# Designing a minibinder against an archaeal ArsR regulator

Our target was an archaeal transcriptional regulator of the ArsR family. Its binding site took in the N-terminal tail, a nearby helix and loop, and one face of a long C-terminal helix.

The target sequence: MLQKSLFLKAYGDSPILRVLDFLVTFQDYDYSMKDIAKNAKIGYTTLKLFWKNLVDRKMIKQTRVVGKAKMYKLNTDNPEIKEFIKLYWLVIDRETDRLLKKEKEVTVQH

The starting binder, a helical protein of 94 residues: QAEEMRERMEEFIAAMRELEREVEAARESGDTGDLRRLTELIREVTREFMELIDEYEEKKEEYDEEERAELEELAYRAEGAFQRLLRAMAIAEQ

Every structure and effect on binding here came from computer prediction, so take them as plausible guesses rather than measurements. A script chose the mutations, always in the binder, and each mutant was built on and compared with the best design so far, which I will call the reference.

## The central patch and its flanks

With R77E and Q83R, both on the binder's third helix, the predicted affinity for the target fell sharply. R77 had formed a salt bridge with target E103, whereas glutamate put two negative charges together. R83 kept the hydrogen bonds to target T25 and Y88 and reached target D21, but no longer rested against target I92. Repulsion was a plausible culprit, though neither mutation was tested alone.

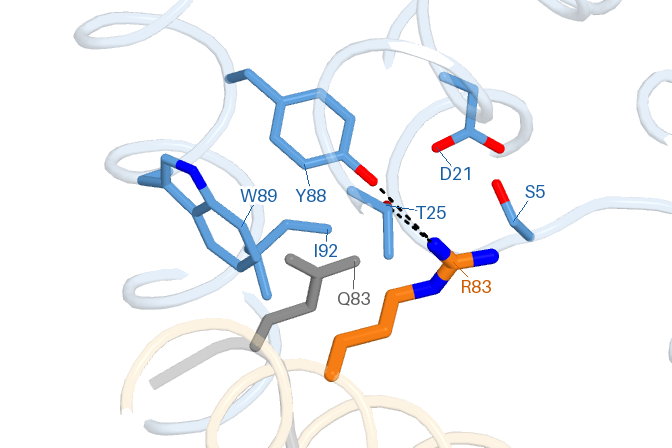
Q83R among target D21, T25, Y88 and W89, with the old side chain gray, the new one orange and target residues blue. Each close-up shows one of several predicted models, with close polar atoms joined by dashes; the text counts only contacts that most of the models share.

For R43L, I53L, E73D and R77K, predicted binding was far lower. The original residues had touched target Y29, the tail, and the C-terminal helix around K102 and E103. This mutant could not be placed reliably on the target, leaving no new contacts to interpret.

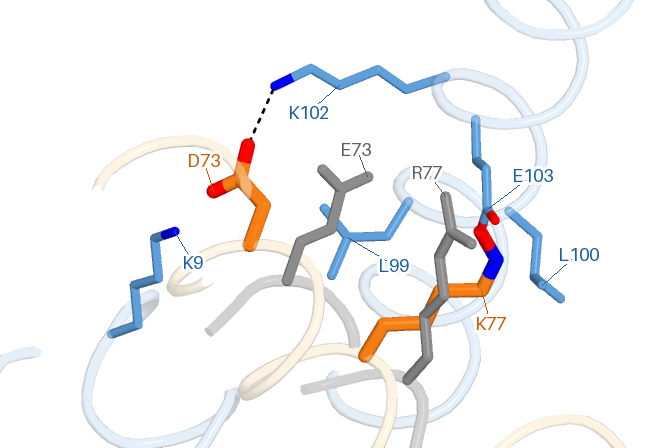
R77K and E73D near target L99, K102 and E103.

With K60T, on the second helix, the binder was expected to bind less avidly. The lysine had only grazed target Q3, and threonine made no lasting contact. So small a difference hardly explained the result.

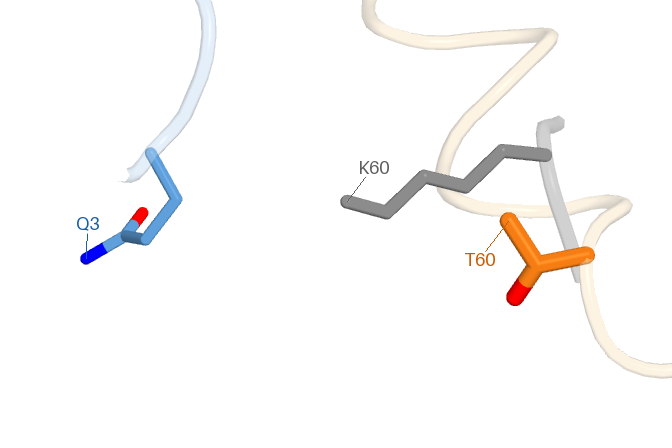
K60T beside target Q3.

R17H, on the first helix, appeared detrimental to predicted binding. A faint touch on target L100 disappeared, and the packing around target F26 and W89 was reshuffled, so the effect may have been indirect.

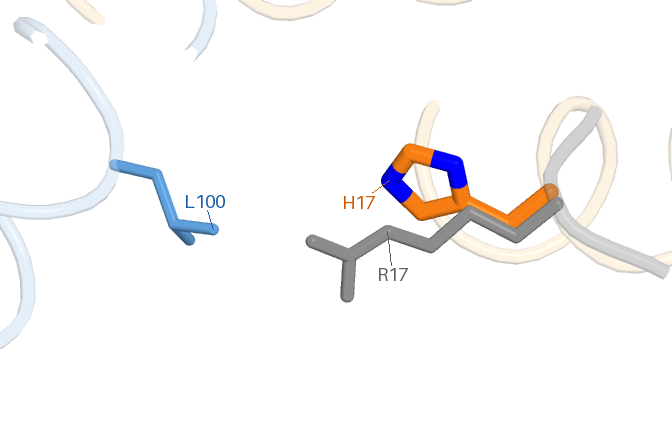
R17H beside target L100.

With Q83W, the computed affinity dropped steeply. Glutamine had hydrogen-bonded to target T25 and Y88, and with tryptophan no trustworthy arrangement emerged. Presumably the bulky ring fitted poorly where a slender polar side chain had reached two hydroxyl groups.

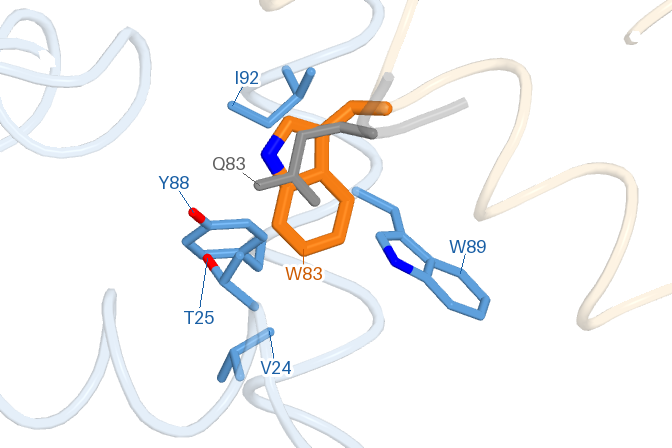
Q83W among target T25, Y88, W89 and I92.

For E73D alone, modelled binding was steady. The shorter acid gave up the salt bridge to target K102, which suggested that this bridge was dispensable and that E73D had not by itself sunk the earlier quadruple mutant. The starting design remained the reference.

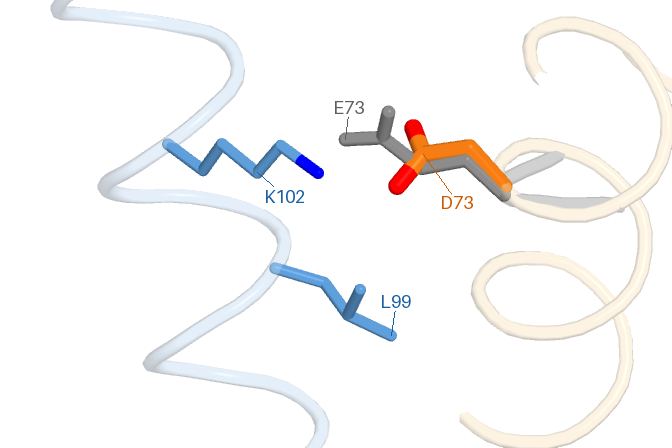
E73D near target L99 and K102.

## Along the binder's third helix

With A15L, Y76E, R77M and A90R, the binder was predicted to bind more avidly. E76 gave up tyrosine's hydrogen bond to the target's tail but paired with target K9. M77 traded a salt bridge for nonpolar contact along target L99, L100 and E103. R90 reached the charge of target D28 and the backbone of target T25, while L15 stayed out of the interface. No one mutation could claim the credit, and all four passed into the new reference.

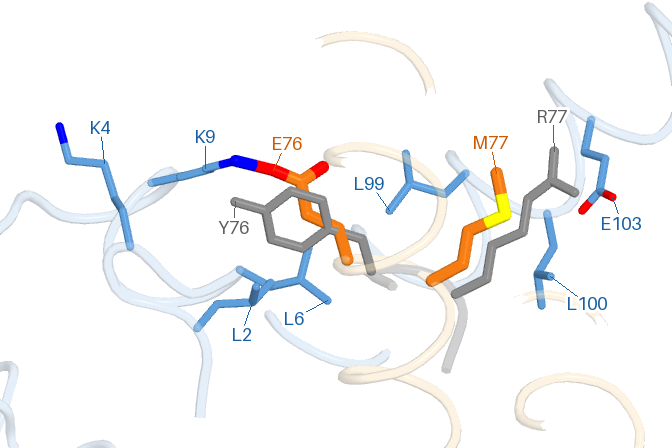
Y76E and R77M with target L6, K9, L99, L100 and E103.

## The target's tail and the acids of its long helix

E79F appeared inconsequential for predicted binding. Glutamate had hydrogen-bonded to the backbone of target L2 and L6. Phenylalanine instead lay against target K4 and S5, and binder E57 found a salt bridge to that lysine. The tail seemed to have settled into an equally good alternative, and the mutation was not kept.

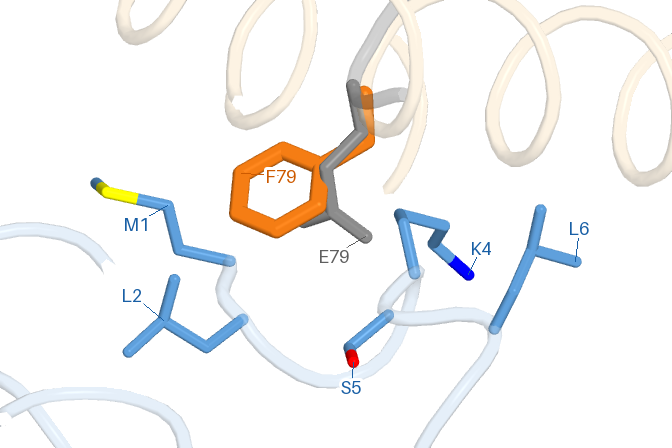
E79F beside target M1, L2, K4, S5 and L6.

With I53V, D54E, E79D and L86V, the predicted affinity fell a long way. V53 lost target M1, D79 lost its hydrogen bond to target L6, and E54 no longer brushed target K41, although V86 still met target F26. Each swap looked conservative, but three shortened a contacting side chain, and together they may have loosened the fit.

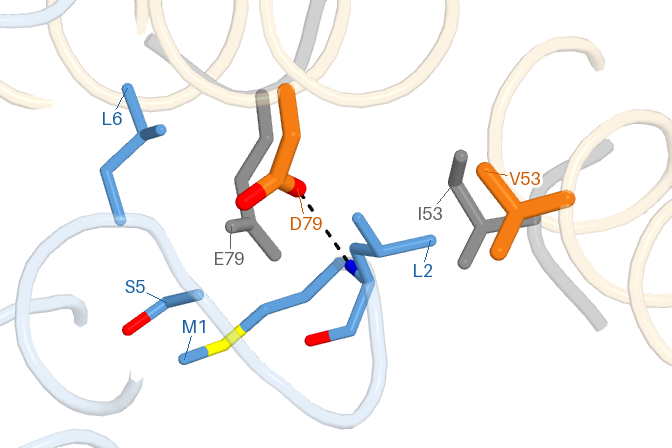
E79D and I53V near target M1, L2, S5 and L6.

For E79W and R84M, computed binding was lower. W79 made neither backbone hydrogen bond to the tail. M84 touched target I92 but could not replace arginine's salt bridges to target D93 and D97. Since one aromatic residue had been tolerated at position 79, the missing arginine was the likelier cause, though unproven.

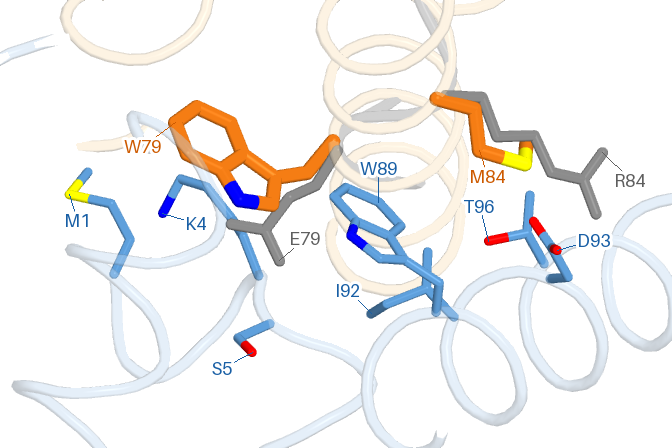
E79W and R84M with target M1, K4, I92 and D93.

With E72M and R87A, the binder was expected to hold the target less avidly. E72 had paired with target K9, and R87 with target D93. Their replacements offered only packing, on target L2 and W89 respectively, which probably did not repay the lost charge pairs.

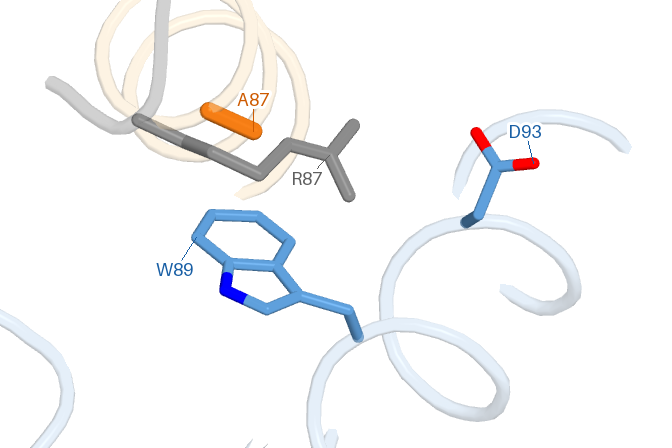
R87A near target W89 and D93.

Y56L with E72D appeared severely detrimental to modelled binding. Leucine lost tyrosine's contact with target L2, and the shorter acid switched from target K9 to K4. Binder I53, E57 and A75 each lost a tail contact too, suggesting that the grip on this segment was a collective one. The reference stood.

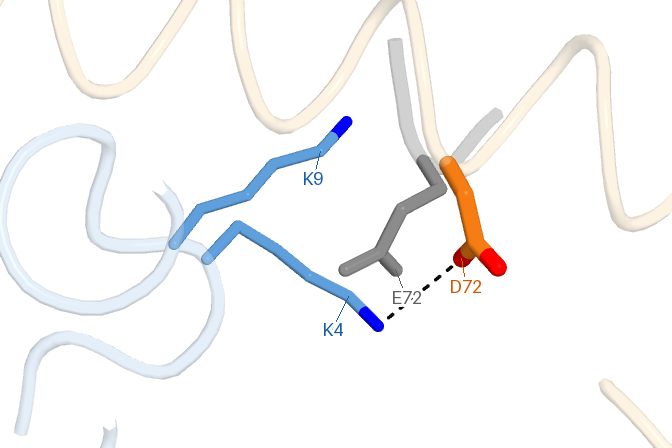
E72D with target K4 and K9.

## Around target L100 and E103

With A81T, on the third helix, the predicted affinity rose. Alanine had just brushed target T96, and threonine also brushed target L100, while binder E79 let go of target S5 and L6. The contacts offered no clear reason for the gain, but this mutant became the reference.

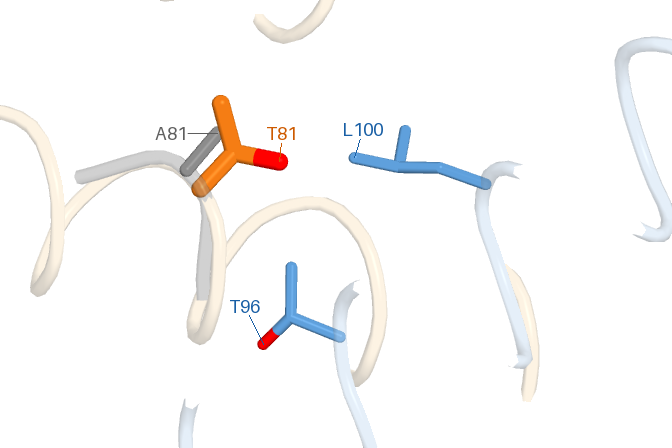
A81T near target T96 and L100.

For E10R and R17L, on the first helix, computed binding was higher. E10 had sat near the like charge of target E103, and arginine turned that into a salt bridge. L17 kept the contact with target L100, now leucine against leucine. Either could have helped, and both were carried forward.

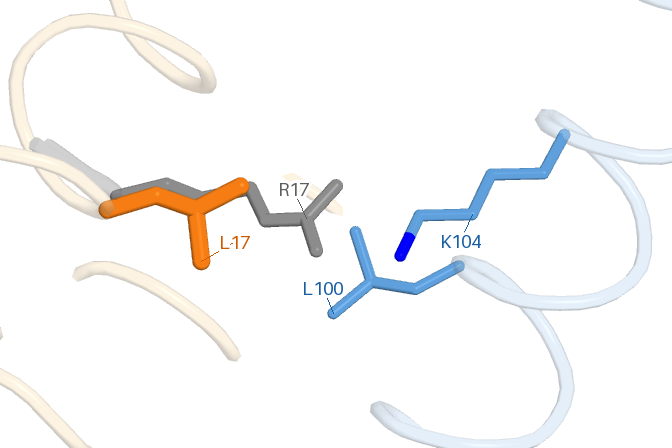
R17L near target L100 and K104.

## Across the binding face and outside it

With I53W, E73I, Q83M and R84H, the binder was predicted to bind far less avidly. M83 still filled the central patch but made no hydrogen bonds to target T25 or Y88. H84 hydrogen-bonded to target D93 without arginine's salt bridges, I73 lost the bridge to target K102, and W53 shifted from target M1 and L2 to Q3. The combined loss of polar pairings probably mattered.

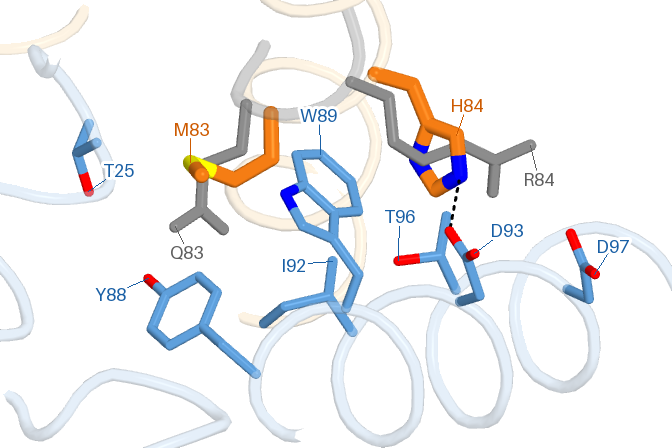
Q83M and R84H among target T25, Y88, W89, D93 and D97.

R27H appeared to make no real difference to predicted binding. Neither side chain at this first-helix position held any contact with the target, and the reference kept its arginine.

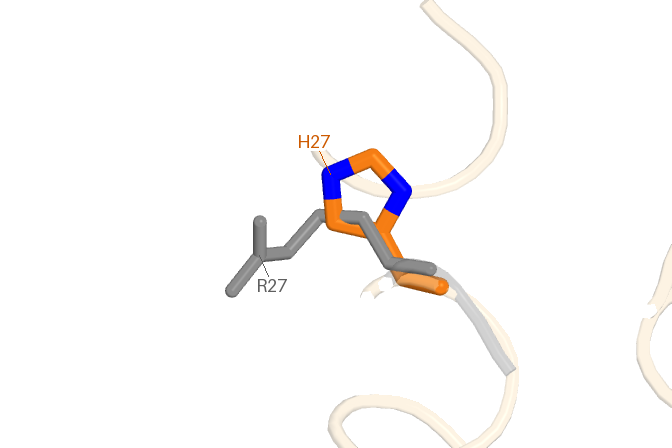
R27H, with no target residue near enough to draw.

With Y56W, A75W, E76L and G80S, the modelled affinity fell. Y56 and A75 had both lain against target L2, whereas the tryptophans met target Q3 instead, W56 only faintly. L76 kept its packing but lost the salt bridge to target K9. A new hydrogen bond from S80 to target T96 apparently did not compensate, and the mutant was set aside.

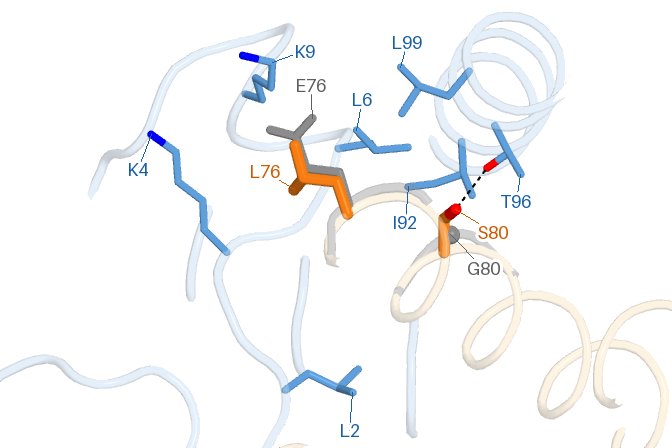
E76L and G80S near target L6, K9 and T96.

## The interface as a whole

The best design carried E10R, A15L, R17L, Y76E, R77M, A81T and A90R. It was predicted to bind far better than the starting design, with a confidently modelled interface.

Its sequence: QAEEMRERMREFIALMLELEREVEAARESGDTGDLRRLTELIREVTREFMELIDEYEEKKEEYDEEERAELEELAEMAEGTFQRLLRAMRIAEQ

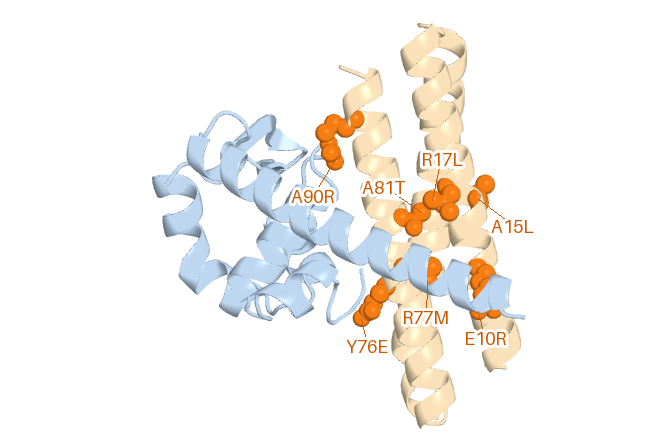
The final complex, with the target pale blue, the binder pale orange and side chains that differ from the start as orange spheres.

So what did this target want? The predictions favored a binder whose third helix carried most of the interface, with glutamine at 83 hydrogen-bonding to target T25 and Y88. Around it they favored complementary charges: arginines at 84 and 87 for the target's D93 and D97 patch, arginine at 90 for target D28, glutamates at 72 and 76 for target K9, and first-helix arginine at 10 for target E103.

They also favored nonpolar cover, with binder M77 and L17 over the target's L99 and L100 patch, binder M50, F82 and L86 on target F26, and binder I53, Y56 and A75 around target L2. Threonine at 81 helped for reasons that stayed unclear. Most of the other preferences came from grouped mutations or contacts alone, so they were less certain individually.

Positions 27, 73 and 79 each tolerated the one substitution tested there alone. The things to avoid, going by the predictions, were replacing Q83, facing target E103 with an acid, stripping the charges that met target K9 and D93, and resizing several side chains around the target's tail at once.